# Side-chain swaps in an antibody Fv against an LpdD-like protein

The target is the LpdD-like chaperone-like domain-containing protein from Lachnospiraceae.

Target sequence: MKTFACNGEWRGRRITASVLVLDQGIRVDLYGGDLPHIGAVSAVSCDKRLETILFPGHREAALSESWAASLNRQTGMPVAVTAGIHYDGVTRADIEEIVKVTEEMRKQVMEKISLL

Starting Fv, with heavy (HC) and light (LC) chains each numbered sequentially: VH: EVQLLESGGGLVQPGGSLRLSCAASGFISSVDEMSWVRQAPGKGLEWVSSITLLNGKIYYADSVKGRFTISRDNSKNTLYLQMNSLRAEDTAVYYCARLNGLDLGPLTEDPVWGQGTTVTVSS VL: QAVLTQPASLSASPGASASLTCTLRSGINVGDYEIYWYQQKPGSPPQYLLRYKSDSDKQQGSGVPSRFSGSKDASANAGILLISGLQSEDEADYYCMIYDNHRNVFGGGTKLTVL

The predicted pose of the binder on its target:
Amino acid sequence: MKTFACNGEWRGRRITASVLVLDQGIRVDLYGGDLPHIGAVSAVSCDKRLETILFPGHREAALSESWAASLNRQTGMPVAVTAGIHYDGVTRADIEEIVKVTEEMRKQVMEKISLL
Amino acid sequence: EVQLLESGGGLVQPGGSLRLSCAASGFISSVDEMSWVRQAPGKGLEWVSSITLLNGKIYYADSVKGRFTISRDNSKNTLYLQMNSLRAEDTAVYYCARLNGLDLGPLTEDPVWGQGTTVTVSS
Amino acid sequence: QAVLTQPASLSASPGASASLTCTLRSGINVGDYEIYWYQQKPGSPPQYLLRYKSDSDKQQGSGVPSRFSGSKDASANAGILLISGLQSEDEADYYCMIYDNHRNVFGGGTKLTVL
């Protein structure tokens, strides 16, 4: 059982991926911004089936799903990801920048997992 | 500024097929969710289908599942709705819309709607 | 069993206020959702008016007069569109919408008549 974190930043606020690597699975908590929370939970099993719980009123599902699918594809392991990132007052361009930060973080997480 | 333009509507017999197109002028973000919404004559708005652009996930209303297929062509900035096994109750104006997307906070930009294209299913 | 319920019609006088309700079904809580409001006139696509989640999380559509505002009635599990200072051009159909479980869910619409 190994744990680590990967951090990013957008407009002075931290975004964190907390990672737990098990013998037969990976868990990630992805959160940050002005109000870290849980908006969506996604899981991919060994059979590549993706399931998502979207909390009422939230729309982070694409983010948790993207992370879960990518890590499952890389490792062949079951993956569970929570996502909850919130910033006050954002444009679509702002959201694209935030997503790019999370994509860079995902690359770092994938690299670290590959070295274990 | 984004503008959406639908095309491909027309008159078709029950059991027939049509393919609707939605051309986007301007930028459609990878974080957007694109939707088809329809309105039968004298009736309310009914969501039909959506595609999330970040991961390609697709959702359908129960009334069209199995008969309609949403797709996109990123190189042409175009959204499609393939409609098969058409029924009289599919008669409607079909709108392409950018209603929402990945939401990481209060969005400051408006939803965008096209002008609609009319589909009439009649014998 | 409809997710969103709106009264079919409402009448109000010029200069008065109209309060349009959008009631969520039991099992979901209006406090959790952004409520989107659209105006539609015959022959035209829906026009975005505003969205409301809370007083600190709301957005007025571009060019939409401030006499249009959103609120919620938690005891009724409802979103509310308030139109003050009614004008004849406010006569239209009004739709609410929420995003719920990957779906864009519309209410049945309210026809507002200004008499």
């Amino acid at each position: 059982m190994k744990t680590f974190a990967c951090n990013g930043e957008w407009r002075g606020r931290r975004i964190t991926a907390s990672v737990l690597v098990l013998d037969q699975g990976i868990r990630v908590d992805l959160y940050g911004g002005d109000l870290p929370h849980i908006g969506a939970v996604s899981a991919v099993s060994c059979d590549k089936r993706l399931e998502t719980i979207l909390f009422p009123g939230h729309r982070e599902a694409a983010l948790s799903e993207s992370w879960a699918a990518s890590l499952n594809r890389q490792t062949g392991m079951p993956v569970a990801v929570t996502a909850g990132i919130h910033y006050d007052g954002v444009t679509r361009a702002d959201i694209e920048e935030i997503v790019k930060v999370t994509e860079e973080m995902r690359k770092q997480v994938m690299e670290k997992i590959s070295l274990l | 500024e984004v503008q959406l333009l639908e095309s491909g509507g027309g008159l078709v017999q029950p059991g027939g097929s049509l393919r609707l197109s939605c051309a986007a002028s301007g930028f459609i973000s990878s974080v957007d969710e694109m939707s088809w919404v329809r309105q039968a004559p004298g009736k309310g708005l009914e969501w039909v289908s959506s595609i999330t652009l970040l991961n390609g996930k697709i959702y359908y209303a129960d009334s069209v599942k199995g008969r309609f297929t949403i797709s996109r062509d990123n190189s042409k900035n175009t959204l499609y709705l393939q409609m098969n096994s058409l029924r009289a109750e599919d008669t409607a104006v079909y709108y392409c819309a950018r209603l929402n997307g990945l939401d990481l906070g209060p969005l400051t930009e408006d939803p965008v709607w096209g002008q609609g294209t009319t589909v009439t299913v009649s014998s | 069993q409809a997710v969103l319920t709106q009264p079919a019609s409402l009448s109000a006088s010029p200069g008065a206020s109209a309060s349009l309700t959008c009631t969520l079904r039991s099992g979901i809580n209006v406090g959790d959702y952004e409520i989107y409001w659209y105006q539609q006139k015959p022959g035209s696509p829906p026009q975005y008016l505003l969205r409301y989640k809370s007083d600190s999380d709301k957005q007025q559509g571009s060019g939409v007069p401030s006499r249009f505002s959103g609120s919620k009635d938690a005891s009724a599990n409802a979103g509310i569109l308030l139109i003050s200072g009614l004008q004849s051009e406010d006569e239209a159909d009004y739709y609410c919408m929420i995003y719920d479980n990957h779906r864009n869910v519309f209410g049945g619409g309210t026809k507002l008549t200004v008499l």

All structures and effects on binding are computed rather than measured, and each outcome reflects how a structure prediction model judges the interface.

## The heavy-chain loops

The first variant is HC S30R/V31K/D103S. Originally, HC S30 grazes target E96, HC V31 rests against target I95, E96 and V99, and HC D103 forms a salt bridge with target R59. The variant ranks far worse than the start. HC K31 makes only marginal contact, and salt bridges to target R59 and E65 disappear. Lost packing and lost charge pairing may both contribute.

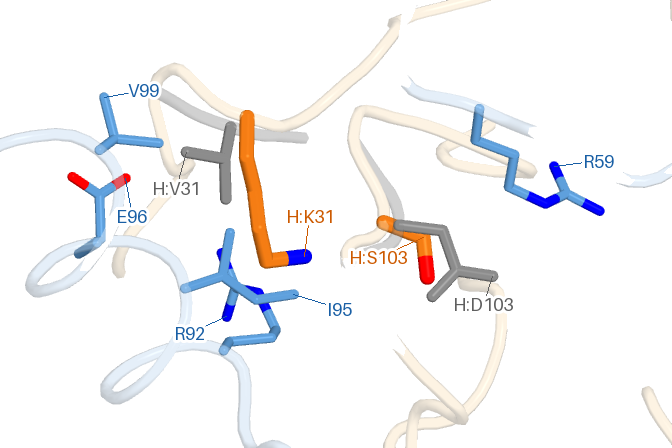
HC V31K/D103S beside target R59, I95, E96 and V99, with old side chains gray, new ones orange and target residues blue. Dashes in these pictures mark polar contacts in a single prediction; the description keeps to bonds found in a majority of the models.

HC L54Y replaces a CDR-H2 leucine that touches target A62. The swap is predicted to be beneficial and gives the current lead. Tyrosine keeps that contact, reaches target V99 and E103, and hydrogen-bonds to the latter. Its ring probably helps by spanning two helices while offering the glutamate a hydroxyl.

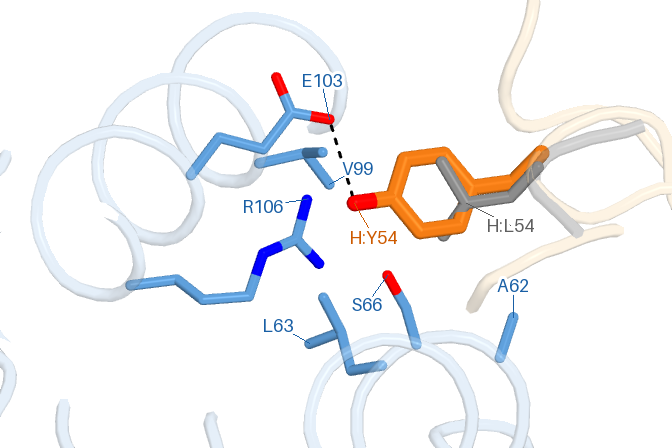
HC L54Y with target A62, V99 and E103.

Next, HC P106S is paired with LC I28F. The CDR-H3 proline lies against target H86 and shares a backbone hydrogen bond with target V90, while the isoleucine has no stable contact. This variant ranks better, and both swaps are carried forward. Serine adds backbone bonds to target Y87 and G89, and its hydroxyl bonds to the G89 backbone. LC F28 has no stable contact either, so freeing the backbone from proline is the likelier cause, though it is not isolated.

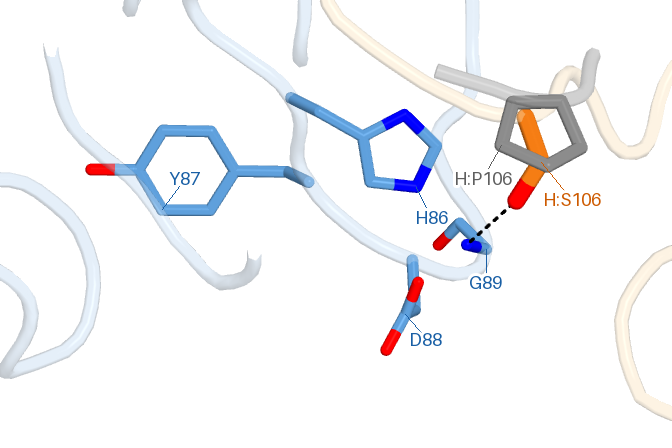
HC P106S with target H86, Y87, D88 and G89.

HC N55F/R98Y removes an asparagine that touches target A62 and hydrogen-bonds to target E65, and an arginine lying against the like-charged target R92. Relative to the current lead, the pair is expected to hurt. HC F55 meets target S66 instead, and HC Y98 stays against R92. Losing the E65 bond, and one between HC S29 and target E96, may outweigh any relief of repulsion.

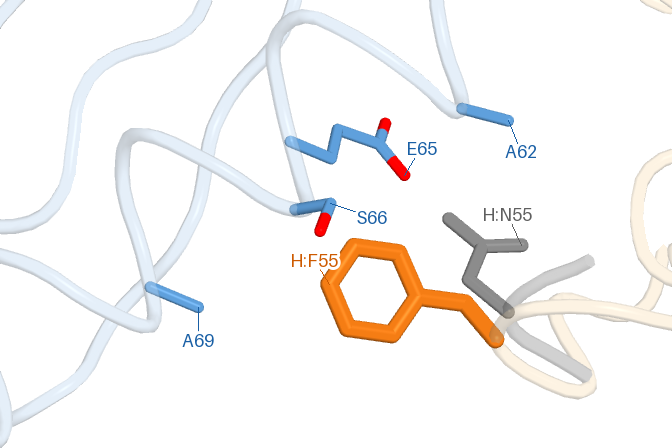
HC N55F with target A62, E65 and S66.

HC Y54N/R98H/T108H changes the tyrosine spanning target A62, V99 and E103, the arginine beside target R92, and a threonine on target G89 and V90. It ranks far worse. HC N54 only brushes A62, HC H98 hydrogen-bonds to R92, and HC H108 keeps the backbone bond to V90 but loses the side-chain one. Removing the tyrosine's reach is a plausible part of the cost.

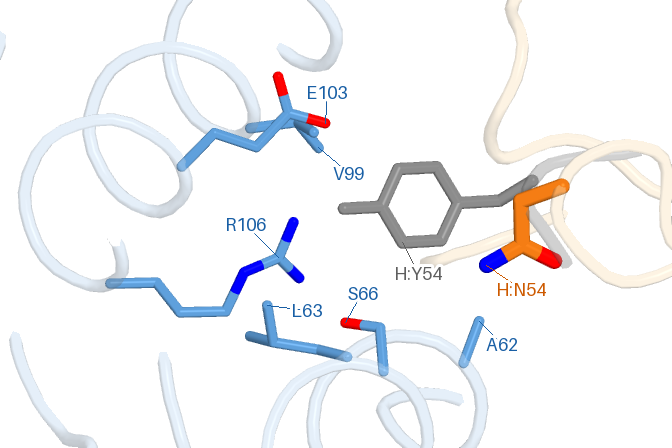
HC Y54N with target A62, V99 and E103.

## CDR-H3 and the light-chain flank

HC G101A/S106L comes with LC D32Y. In the current lead, the glycine skims target R59, the serine bonds to target Y87, G89 and V90, and the aspartate touches target P56. The combination is predicted to be deleterious. HC A101 makes a backbone bond to R59, and LC Y32 stays on P56. HC L106 keeps its backbone bonds and touches target H86 and D88, but has no hydroxyl for G89. These mixed changes do not identify a cause.

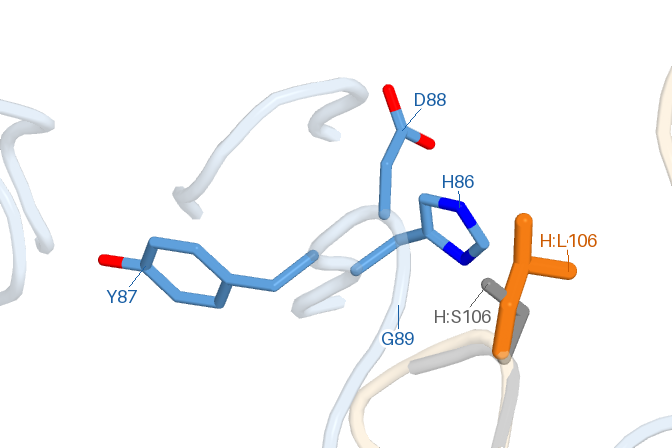
HC S106L with target H86, Y87, D88 and G89.

Another variant joins HC S106P/E109D to LC R103G. The serine pairs with the target backbone, the glutamate contacts target T91 and forms a salt bridge with target R92, and the arginine has no persistent partner. The result ranks far worse. HC D109 retains its bridge, while the bridge to target R59 from LC E34 gives way to one from HC E33. Proline, which lacks an amide hydrogen, forfeits the bonds to target Y87 and G89, a likely contributor.

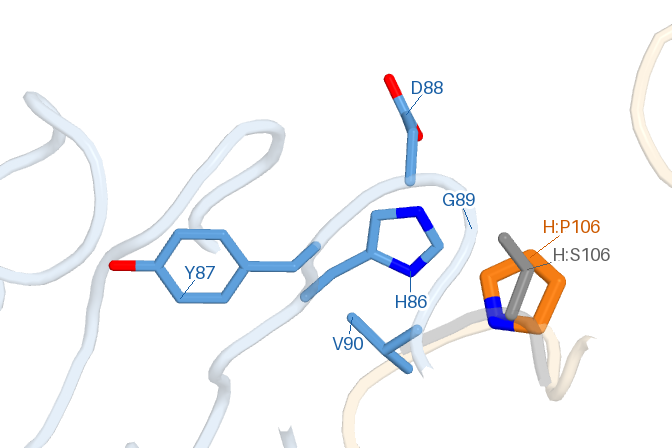
HC S106P with target H86 through V90.

HC N55L with LC D32V/Y99E alters residues that contact, respectively, target A62 and E65, target P56, and target R59. These swaps are expected to hurt. LC E99 gains a salt bridge to R59 and LC V32 remains on P56, while HC L55 touches A62 and target S66 without bonding to E65. The new charge pair apparently cannot offset the losses.

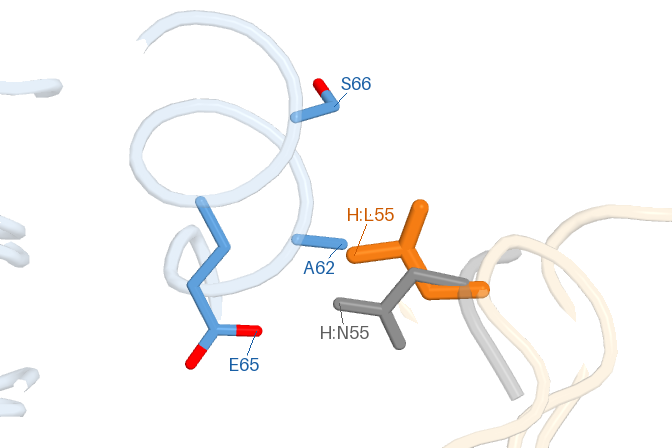
HC N55L with target A62, E65 and S66.

## The target helices and adjoining loops

HC T52I replaces a CDR-H2 threonine at the margin of target A62. The swap is predicted to be neutral and is not kept. Isoleucine makes equally little contact, which may explain the indifference.

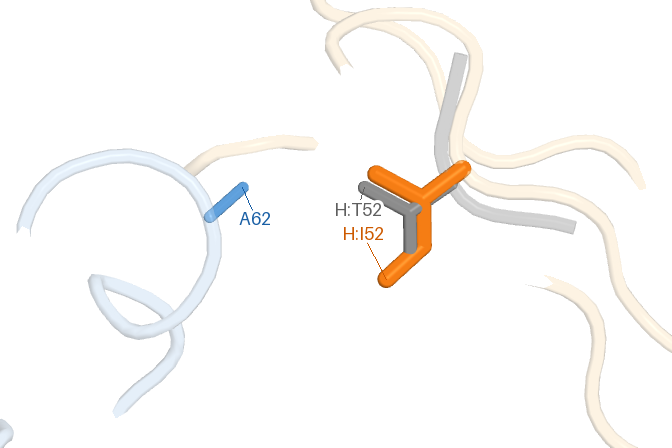
HC T52I with target A62.

HC Y54L/S106P/L107V reverts the helix-spanning tyrosine and the backbone-pairing serine, and shortens a leucine resting on target T91 and R92. It ranks far worse than the current lead. HC L54 reaches only target A62, HC P106 again loses the bonds to target Y87 and G89, and HC V107 makes just glancing contacts. The reversions probably contribute, leaving the valine's share unknown.

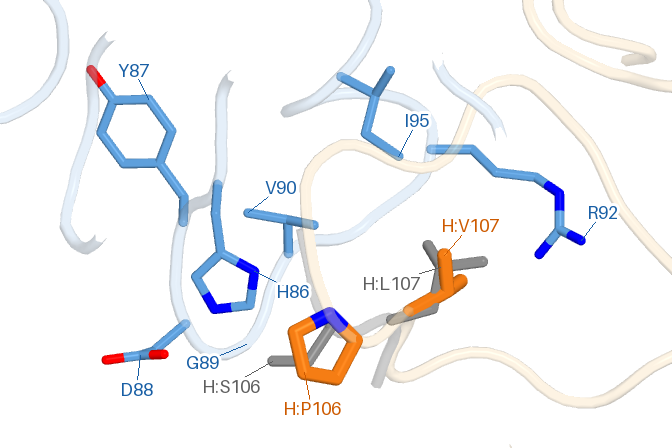
HC S106P/L107V with target Y87, G89, V90, R92 and I95.

HC S30N/N100G is combined with LC E34D. The serine grazes target E96, the asparagine leans on target R59, and the glutamate forms a salt bridge with that same arginine. This variant ranks better and becomes the current lead. HC N30 remains peripheral, HC G100 scarcely meets R59, and LC D34 has no stable contact. The contacts do not explain the improvement.

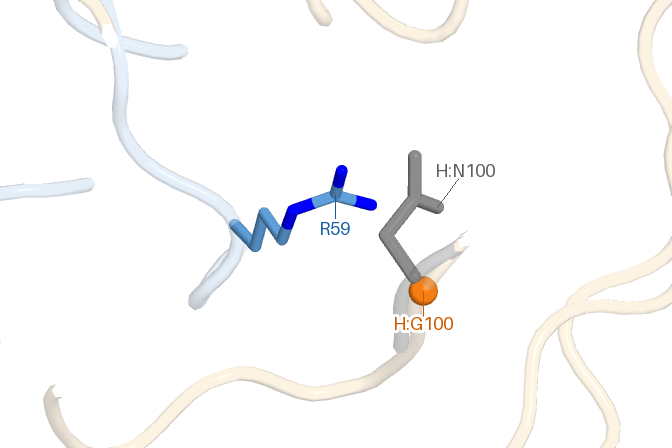
HC N100G with target R59.

HC N55F now appears alone, replacing the asparagine that touches target A62 and bonds to target E65. It is predicted to be deleterious. The ring spreads over target L50, A62, E65, S66 and A69 but cannot supply the hydrogen bond. A polar partner for E65 therefore seems to matter more than broader packing.

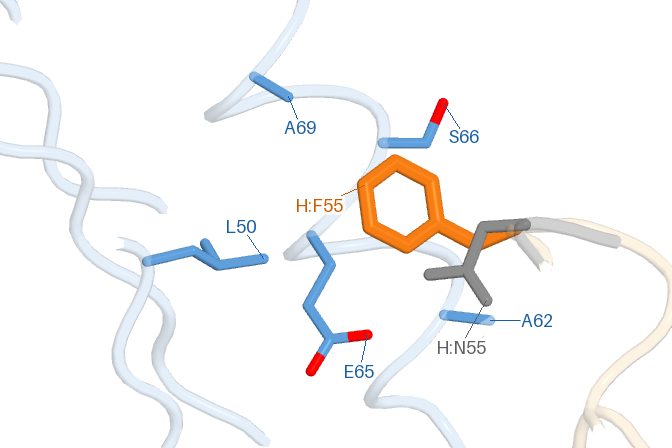
HC N55F with target L50, A62, E65, S66 and A69.

HC Y59R and LC Y33R exchange two tyrosines, the first just reaching target E65 and the second covering target P56 and G57. The variant ranks worse. HC R59 finds no lasting partner, and LC R33 keeps only P56. A flat ring may suit this proline-glycine loop better than a flexible, charged chain, although neither swap is tested alone.

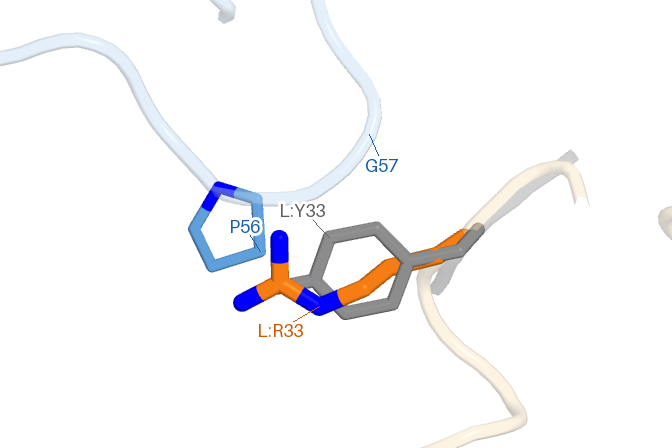
LC Y33R with target P56 and G57.

## The backbone pairing of CDR-H3

In HC G105S/S106N/T108I, the outgoing glycine lies loosely along target I85, H86, Y87 and V90. The serine pairs with the backbone of target Y87, G89 and V90, and the threonine touches G89 and bonds to V90. The change is expected to hurt. HC S105 gains a bond to Y87, but HC N106 trades its backbone pairing for a side-chain bond to G89. HC I108 packs more widely yet lacks the hydroxyl bond to V90. Disruption of this network is a likely cost.

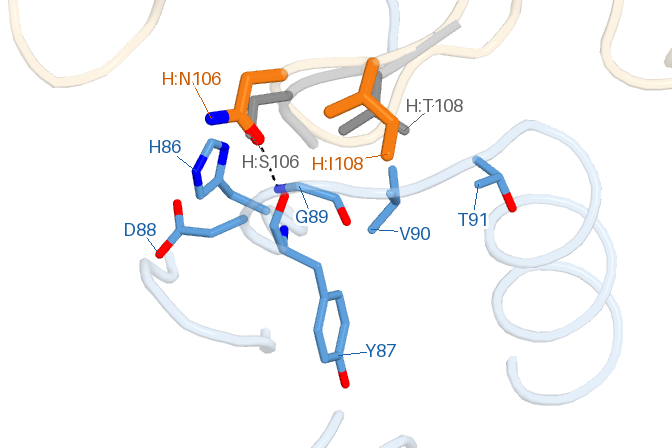
HC S106N/T108I with target H86 through T91.

HC N55V/S106N replaces the asparagine bonded to target E65 and the same backbone-pairing serine. It ranks worse than the current lead. HC V55 touches only target A62. HC N106 keeps backbone bonds to target Y87 and V90, touches target D88, and reaches target G89 through its side chain instead. The missing E65 bond, common to every swap at HC 55, may again be responsible.

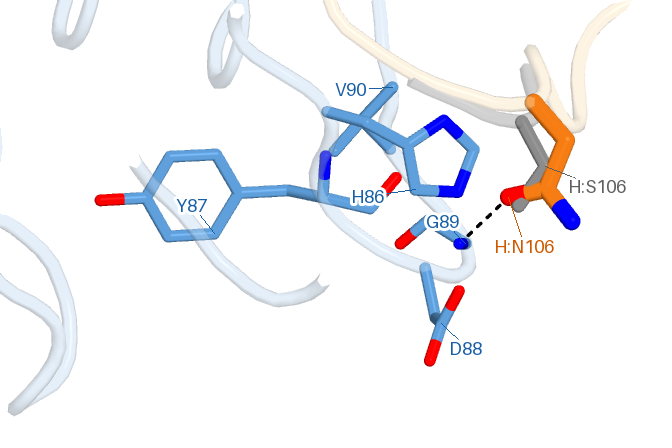
HC S106N with target Y87, D88, G89 and V90.

## The whole interface

The best design carries HC S30N/L54Y/N100G/P106S and LC I28F/E34D. It ranks far better than the start, and its interface is predicted with confidence.

Final sequence: VH: EVQLLESGGGLVQPGGSLRLSCAASGFISNVDEMSWVRQAPGKGLEWVSSITLYNGKIYYADSVKGRFTISRDNSKNTLYLQMNSLRAEDTAVYYCARLGGLDLGSLTEDPVWGQGTTVTVSS VL: QAVLTQPASLSASPGASASLTCTLRSGFNVGDYDIYWYQQKPGSPPQYLLRYKSDSDKQQGSGVPSRFSGSKDASANAGILLISGLQSEDEADYYCMIYDNHRNVFGGGTKLTVL

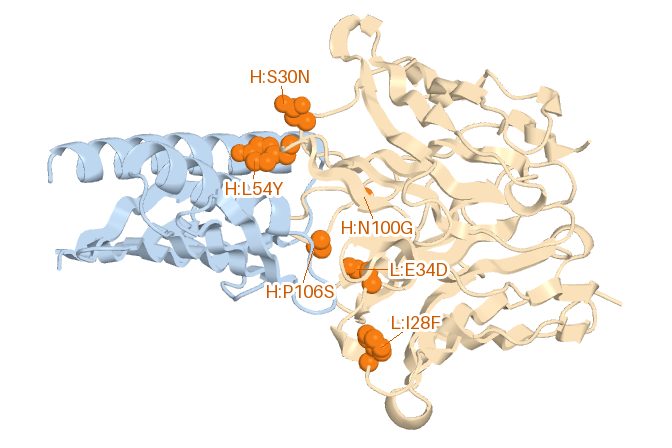
The final complex, with the target pale blue, the binder pale orange and side chains that differ from the start as orange spheres.

On the target helices, the predictions favor tyrosine at HC 54, spanning target A62, V99 and E103, and a small hydrogen-bonding residue, asparagine, at HC 55 facing target E65. Single swaps support both. Combined swaps suggest keeping CDR-H3 paired with the backbone of target Y87, G89 and V90, with serine at HC 106 and threonine at HC 108.

Around this core, the favored design sets nonpolar HC V31 and HC L104 against target I95, and aromatic LC Y33 over target P56 and G57. Acidic HC D32 and HC E109 meet target R92, HC E33 meets target R59, and basic HC K57 meets target E65.

The predictions disfavor proline at HC 106, smaller side chains at HC 54, hydrophobic residues at HC 55 and, less certainly, lysine at HC 31. Extra packing or an added salt bridge does not by itself ensure a better rank.